Binder variants against the TRUD domain of Cellvibrio japonicus tRNA pseudouridine synthase D

Target sequence: GVPNYFGEQRFGNAGRNLIEAESLLVGKKPYRDRQKRGLILSAARSYLFNQVLADRVRKGDWQISVAGEPCAYPSGPLWGRGRPLALVELLARETELLSSWRDWCNELEHVGTSQERRALLLAIKTPSYRWLVGD

Starting minibinder: GVRELELVVELEAEIPGRPPVRRTYRVRAPVEVDEDDPESEEAIVRRAFLRVILQAIDEIDEEQLRR

Modelled complex:
Amino acid sequence: GVPNYFGEQRFGNAGRNLIEAESLLVGKKPYRDRQKRGLILSAARSYLFNQVLADRVRKGDWQISVAGEPCAYPSGPLWGRGRPLALVELLARETELLSSWRDWCNELEHVGTSQERRALLLAIKTPSYRWLVGD
Amino acid sequence: GVRELELVVELEAEIPGRPPVRRTYRVRAPVEVDEDDPESEEAIVRRAFLRVILQAIDEIDEEQLRR
Repeated sequence: GVPNYFGEQRFGNAGRNLIEAESLLVGKKPYRDRQKRGLILSAARSYLFNQVLADRVRKGDWQISVAGEPCAYPSGPLWGRGRPLALVELLARETELLSSWRDWCNELEHVGTSQERRALLLAIKTPSYRWLVGD
Repeated sequence: GVRELELVVELEAEIPGRPPVRRTYRVRAPVEVDEDDPESEEAIVRRAFLRVILQAIDEIDEEQLRR
């Protein structure tokens, strides 16, 4: 299987949406276009998920359900309103990992969509390739 | 120069509150081959698969926005 990262398209041209996420969430810059604001918030949530997944990849446990897993599959957070869904041990781990993004997390809890989970693993079956002969 | 690969991959993604999404992708992928900075075939193929997989993830993510 492969790690289920959000791709660069989610973050805009040259990561522009992440720069604007810092302005929106930390700088409190108003964004009047609600569609654009939504894209910026989505990029922030996606980036935090990618950080959690990257940590699980480095530690080698991204393909298994660890203690505290709330889903029937290995998952990571899409940070938002409400209570984080991870239990005890996993919640502590995710909170520690995201501690340097505390300002983003705090604001997302009040301005974005609800807390969700996203699968860490995308199952890949029977990959194959061949070179095509040019004519 | 440019060469072409045919890539085939089956993806299965778990979706909260829904049955797993299962997709098969058969894609012709153009690949740049630079003879002045050669890469192994494995690296070239891996990069091509990653491009297809990232595209597929984006498509699945957009579908979930439908709710």

All structures and binding effects here are computed estimates that still need experimental confirmation.

1. The first candidate changes valine 9 to glutamate and glutamate 12 to methionine in the binder's first strand. Val9 rests against target Ile124, while Glu12 pairs its backbone with target Ala123 and forms a salt bridge with Lys125. Relative to the starting incumbent, the pair makes a poorer predicted binder. No reliable pose emerges. Placing a charge against a hydrophobic residue could be responsible, as could losing the salt bridge.

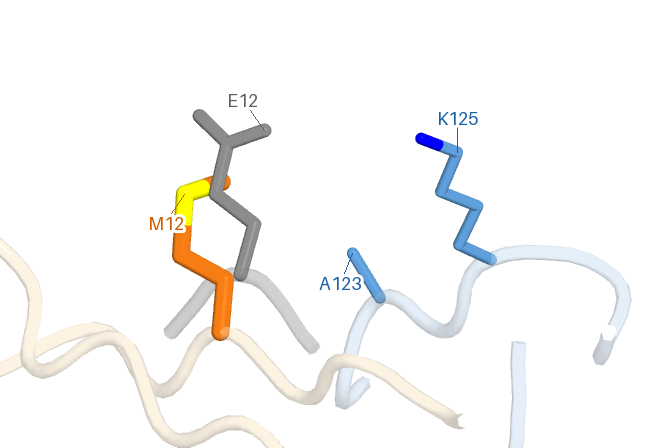
Glutamate 12 to methionine, with the old side chain gray, the new one orange, and target Ala123 and Lys125 blue. In every panel, a dashed line is a polar contact in that particular model; a bond that most other predictions lack is treated as absent in the text.

2. This candidate changes valine 8 to serine and isoleucine 57 to valine. Val8 pairs its backbone with target Ser128, and Ile57, in the binder's helix, touches target Leu122. Predicted outcome: loss of affinity. The binder's placement is uncertain, so contacts do not explain the loss.

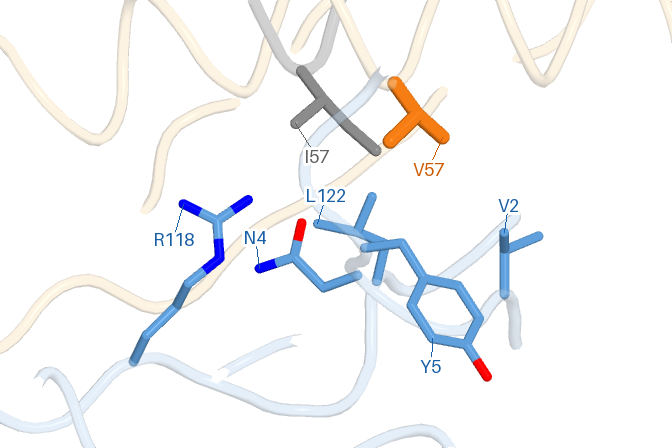
Isoleucine 57 to valine, near target Tyr5, Arg118 and Leu122.

3. The changes are alanine 13 to phenylalanine in the first strand and valine 45 to tryptophan in the helix. Ala13 grazes target Leu122, and Val45 lies against target Tyr129. If both are made, the binder is expected to bind worse. There is no dependable pose, though either large ring might crowd the interface.

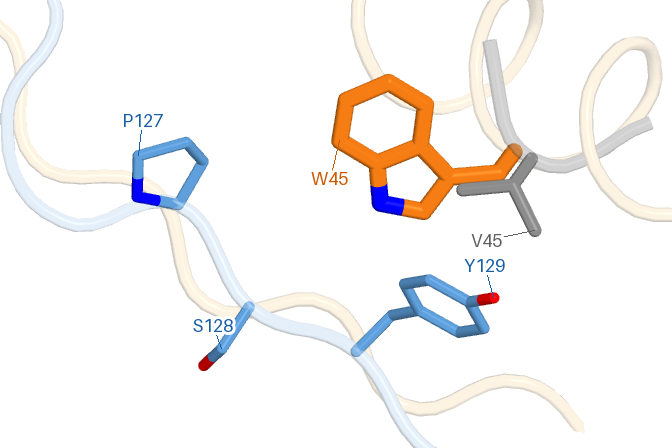
Valine 45 to tryptophan, laid onto the earlier pose beside target Pro127, Ser128 and Tyr129.

4. Next come leucine 11 to aspartate and glutamate 14 to lysine. Leu11 contacts target Leu122 and Ile124 from the strand, and Glu14 reaches target Tyr73 from the following loop. It would seem that the pair leaves predicted affinity lower. The complex is not modelled with confidence. Aspartate plausibly suits the hydrophobic patch poorly, but its effect is not isolated.

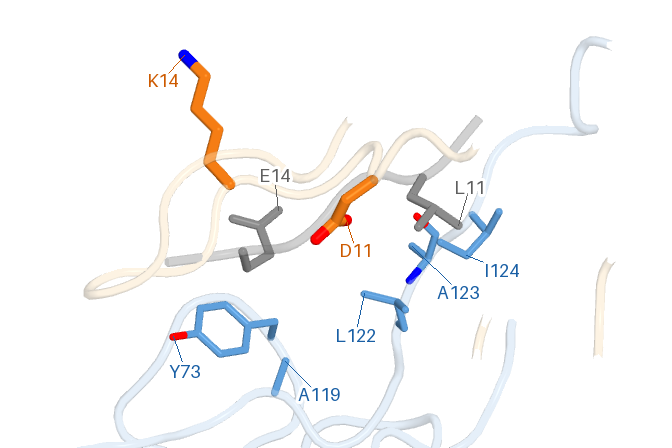
Leucine 11 to aspartate and glutamate 14 to lysine, with target Tyr73, Leu122 and Ile124.

5. This candidate changes glutamate 41 to phenylalanine in the helix. Glu41 hydrogen-bonds to target Tyr129 and leans on Trp131. Our model suggests that the change hinders recognition of the target. No trustworthy pose results, perhaps because a rigid ring fits badly beside these two aromatics.

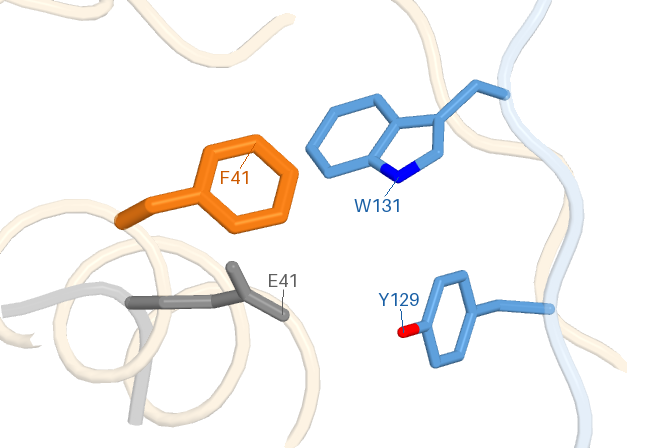
Glutamate 41 to phenylalanine, beside target Tyr129 and Trp131.

6. The change is leucine 54 to arginine, at a helix position with no consistent target contact. Relative to the incumbent, it makes a far better predicted binder and is carried forward. Arg54 hydrogen-bonds to the backbone of target Tyr5. Binder Asp58 also meets target Gln9, and binder Leu65 meets target Leu39. Arginine's long reach and hydrogen-bond donors, which leucine's side chain lacks, probably anchor this part of the helix.

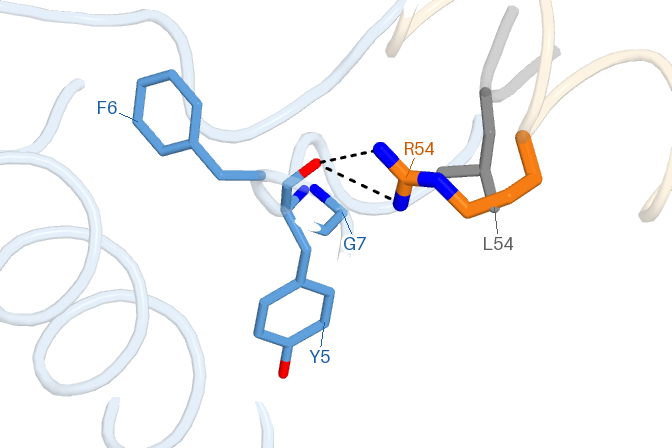
Leucine 54 to arginine, beside target Tyr5, Phe6 and Gly7.

7. Here the changes are alanine 13 to isoleucine and glutamine 64 to glutamate. Ala13 only brushes target Leu122, and Gln64, in the helix, has no lasting target contact. Predicted outcome: gain of affinity. Both changes enter the incumbent. Ile13 nestles against target Leu122 and Ile124, while Glu64 stays unengaged. The pose shifts: binder Glu6 replaces Glu4 in pairing with target Leu132, binder Leu7 meets target Tyr129 and Trp131, and binder Arg3 leaves that tryptophan. Fuller hydrophobic contact may help, though neither change is tested alone.

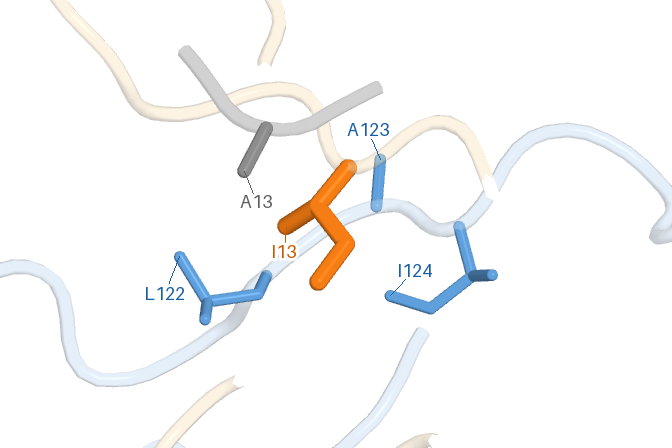
Alanine 13 to isoleucine near target Leu122 and Ile124, with the earlier binder laid onto this candidate's pose.

8. This candidate changes aspartate 61 to tyrosine in the helix. Asp61 touches target Phe6, makes a backbone hydrogen bond with Arg10 and forms a salt bridge with Arg118. With this change, the binder is expected to bind far worse. It cannot be placed reliably. A small acid probably suits this arginine-flanked site much better than a bulky neutral ring.

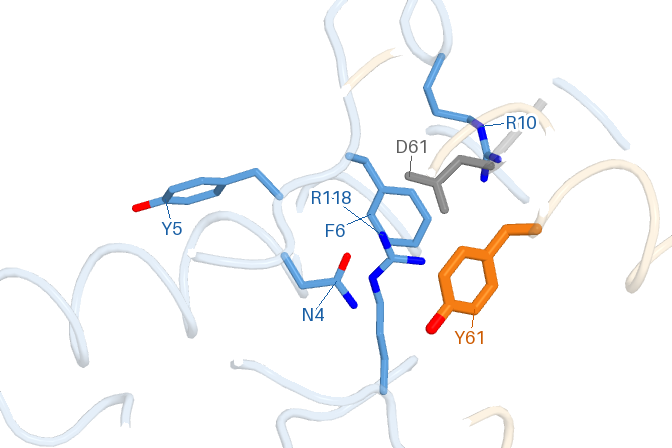
Aspartate 61 to tyrosine, among target Phe6, Arg10 and Arg118.

9. Next are glutamate 10 to tyrosine and phenylalanine 49 to tyrosine. Strand residue Glu10 hydrogen-bonds to target Ser128 through backbone and side chain, and helix residue Phe49 covers target Pro127 and Tyr129. The pair seems to leave predicted affinity about where it was. Tyr10 keeps the backbone pairing and bonds to target Arg130. Tyr49 keeps the packing and bonds to the backbone of target Pro127. These new hydrogen bonds may merely repay the cost of displacing water.

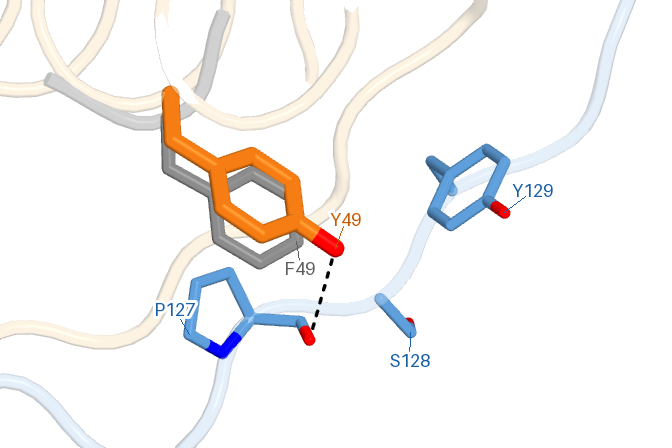
Phenylalanine 49 to tyrosine, beside target Pro127, Ser128 and Tyr129.

10. The changes are leucine 7 to serine and leucine 11 to tyrosine, both in the first strand. Leu7 lies against target Tyr129 and Trp131, and Leu11 against target Pro127. Our model suggests that the pair greatly hinders recognition. Ser7 only skims target Tyr129, Tyr11 scarcely reaches target Ile124 and Lys125, and binder Val8 and Arg26 lose target Leu132. Reduced hydrophobic packing along the strand is the likely cause.

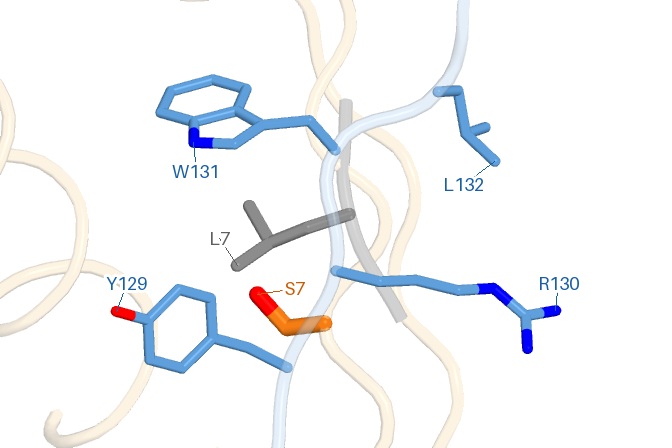
Leucine 7 to serine, near target Tyr129, Trp131 and Leu132.

11. This candidate changes isoleucine 13 to arginine. Ile13 sits against target Leu122 and Ile124. Relative to the incumbent, the result is a roughly equivalent predicted binder, so Ile13 stays. Arg13 still touches target Leu122 but approaches the like charge of Arg118. The pose shifts, restoring the starting contacts of binder Arg3 and Glu4 while Leu7 disengages. That rearrangement may offset any repulsion.

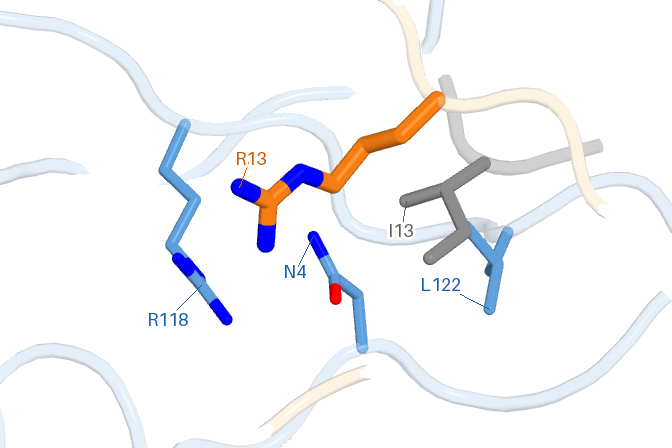
Isoleucine 13 to arginine near target Arg118 and Leu122, with the earlier binder laid onto this candidate's pose.

12. Next come valine 9 to phenylalanine and glutamate 14 to glutamine. Val9 makes only glancing contact with target Pro127, Ser128 and Tyr129, while Glu14 touches target Ala123 and pairs with its backbone. Predicted outcome: gain of affinity. Both changes are carried forward. Phe9 settles against target Ile124 and Pro127, and Gln14 against target Tyr73 and Ala119. The pose shifts as in candidate 11, with binder Glu4 pairing with target Leu132. Since that shift brings no gain there, the new side-chain contacts probably matter, though their shares are unknown.

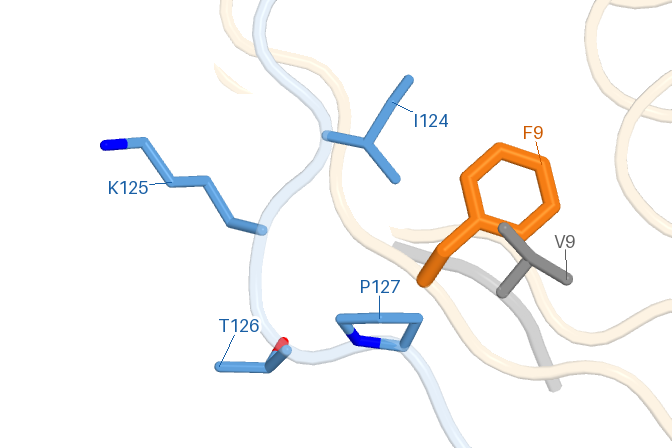
Valine 9 to phenylalanine near target Ile124 and Pro127, with the earlier binder laid onto this candidate's pose.

13. The change is leucine 5 to methionine in the first strand, where Leu5 contacts target Tyr129 and Trp131. If it is made, the binder is expected to bind about equally well. Met5 retains only target Trp131, which binder Val31 and Glu41 lose, while binder Phe49 gains target Ser128. A flexible hydrophobic chain appears to be an adequate substitute.

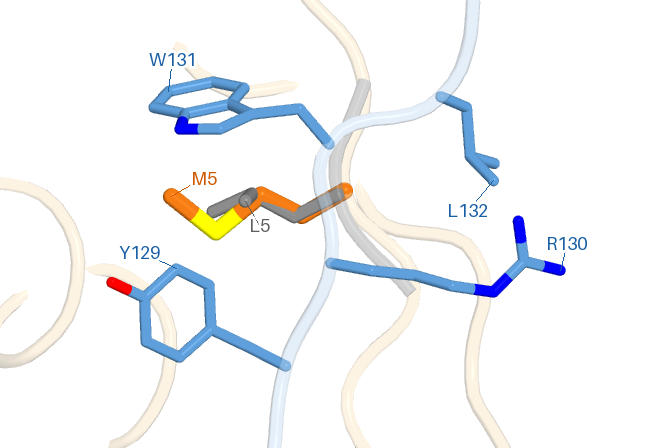
Leucine 5 to methionine, beside target Tyr129 and Trp131.

14. This candidate changes glutamate 6 to isoleucine and arginine 28 to valine. Glu6 lies against target Arg130 and Leu132, holding the arginine by backbone pairing and a salt bridge. Arg28, in the second strand, also touches target Leu132. It would seem that predicted affinity stays about where it was. Ile6 preserves the pairing and packing, Val28 hardly reaches target Leu132, and binder Arg26 comes near the like charge of target Arg130. The salt bridge looks dispensable when packing survives.

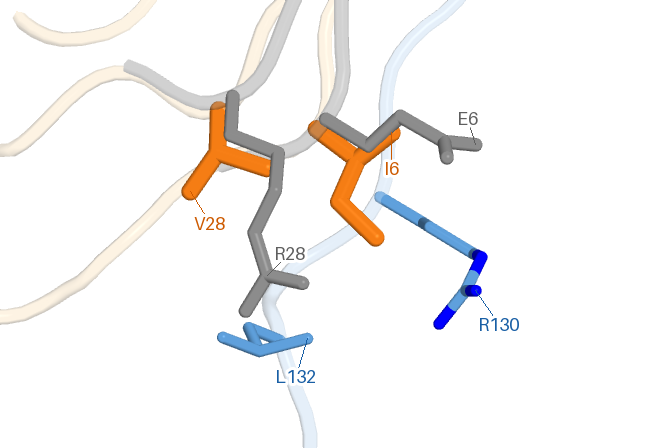
Glutamate 6 to isoleucine and arginine 28 to valine, with target Arg130 and Leu132.

15. The change is glutamate 6 to threonine, starting from the same contacts with target Arg130 and Leu132. Our model suggests that it hinders recognition. Thr6 keeps only the backbone pairing. Comparison with isoleucine suggests that the smaller threonine falls short by giving up the packing as well as the salt bridge.

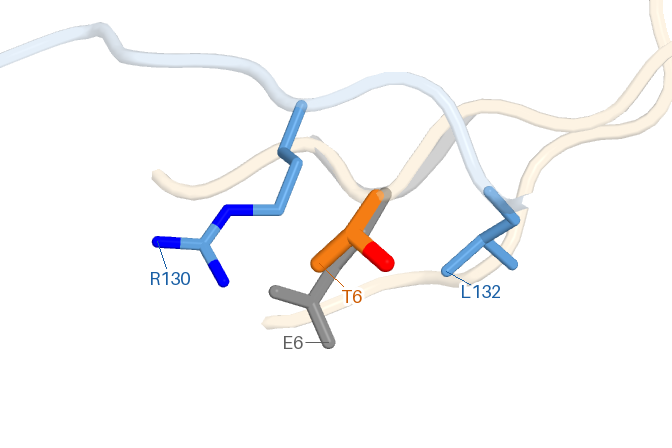
Glutamate 6 to threonine, beside target Arg130 and Leu132.

16. Next are valine 8 to glutamine and glutamate 41 to methionine. Val8 pairs with the backbone of target Ser128. Glu41 touches target Tyr129 and Trp131 and hydrogen-bonds to the tyrosine. Relative to the incumbent, the pair makes a roughly equivalent predicted binder. Gln8 keeps the pairing, and Met41 keeps only target Trp131. Binder Phe49 gains target Ser128, while binder Ile44 loses target Trp131. The hydrogen bond thus seems optional, pointing to shape as phenylalanine's problem in candidate 5.

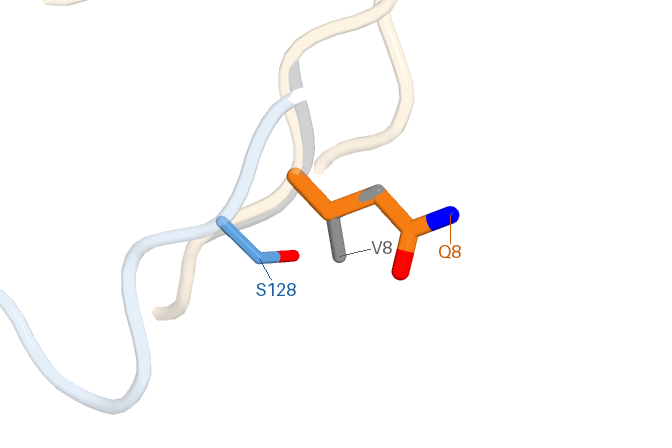
Valine 8 to glutamine, beside target Ser128.

17. The changes are glutamate 4 to valine and isoleucine 44 to tyrosine. Glu4 rests on target Leu132 and pairs with its backbone, and Ile44 meets target Trp131 from the helix. Predicted outcome: essentially no change in affinity. Both replacements reproduce these contacts, which probably explains the tolerance.

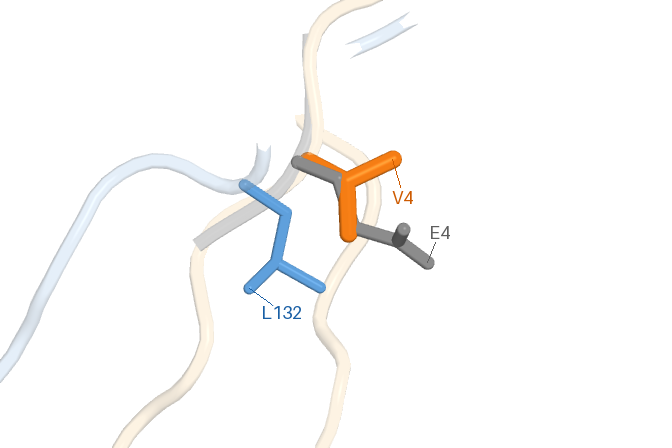
Glutamate 4 to valine, beside target Leu132.

18. This candidate changes glutamate 4 to leucine and leucine 5 to phenylalanine. Glu4 engages target Leu132, and Leu5 touches target Tyr129 and Trp131. If both are made, the binder is expected to bind worse. Those contacts persist, but binder Val31 and Ile44 lose target Trp131. The ring may disturb its neighbours, although similar losses are tolerated in other candidates, so the contacts do not fully explain this result.

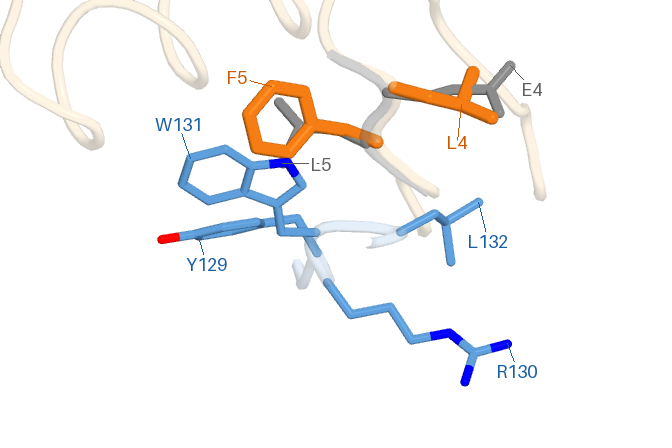
Leucine 5 to phenylalanine and glutamate 4 to leucine, with target Tyr129, Trp131 and Leu132.

19. The changes are valine 8 to asparagine and isoleucine 57 to alanine. Val8 pairs with target Ser128, and Ile57 contacts target Leu122. The pair seems to leave predicted affinity about where it was. Asn8 keeps the backbone pairing, and Ala57 just grazes target Leu122. Binder Phe9 loses target Ile124, while binder Phe49 gains target Ser128. Bulk at position 57 appears inessential, leaving the loss in candidate 2 unexplained.

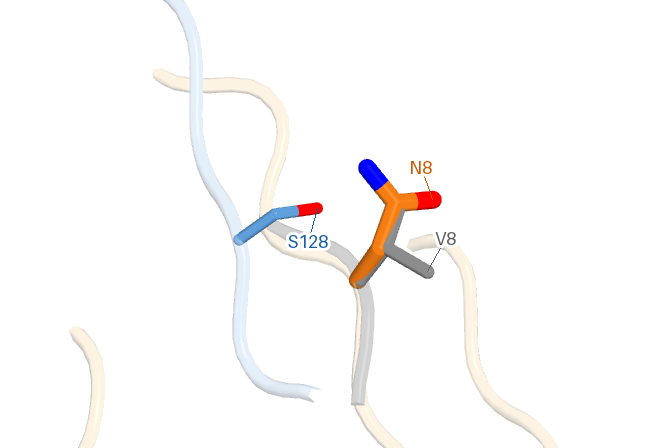
Valine 8 to asparagine, beside target Ser128.

The best design is candidate 12, predicted to bind far better than the start. It carries valine 9 to phenylalanine, alanine 13 to isoleucine, glutamate 14 to glutamine, leucine 54 to arginine and glutamine 64 to glutamate.

Final sequence: GVRELELVFELEIQIPGRPPVRRTYRVRAPVEVDEDDPESEEAIVRRAFLRVIRQAIDEIDEEELRR

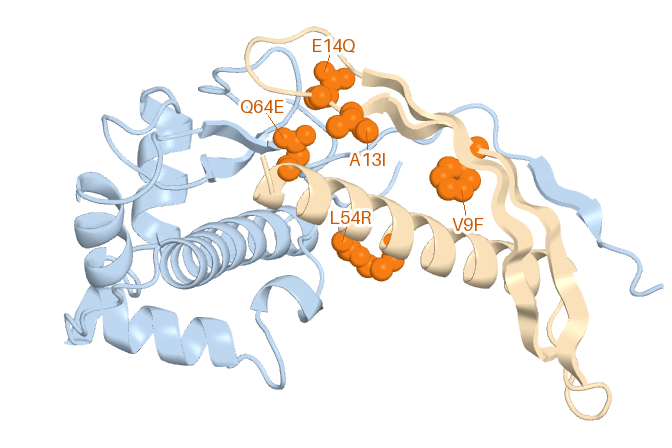
The whole final complex, with the target pale blue, the binder pale orange and side chains that differ from the start as orange spheres.

The predictions favor a binder strand that pairs through positions 4, 6, 8, 10 and 12 with the target backbone between Ala123 and Leu132. Its side chains supply packing: leucine or methionine at 5 against target Trp131, glutamate or isoleucine at 6 against target Arg130 and Leu132, and leucine at 11 against target Ile124. Binder Phe9 with Gln14, and Ile13 with Glu64, are favored as pairs, although the latter two show no steady contact in the final pose.

On the helix, the predictions most clearly favor arginine at 54, reaching the backbone of target Tyr5, and aspartate at 61, facing target Arg118. Phenylalanine or tyrosine at 49 covers target Pro127 and Tyr129. The predictions disfavor phenylalanine at 41, tyrosine at 61 and threonine at 6. Paired changes also argue, less directly, against acids at 9 or 11 and against replacing the strand's leucines with polar residues.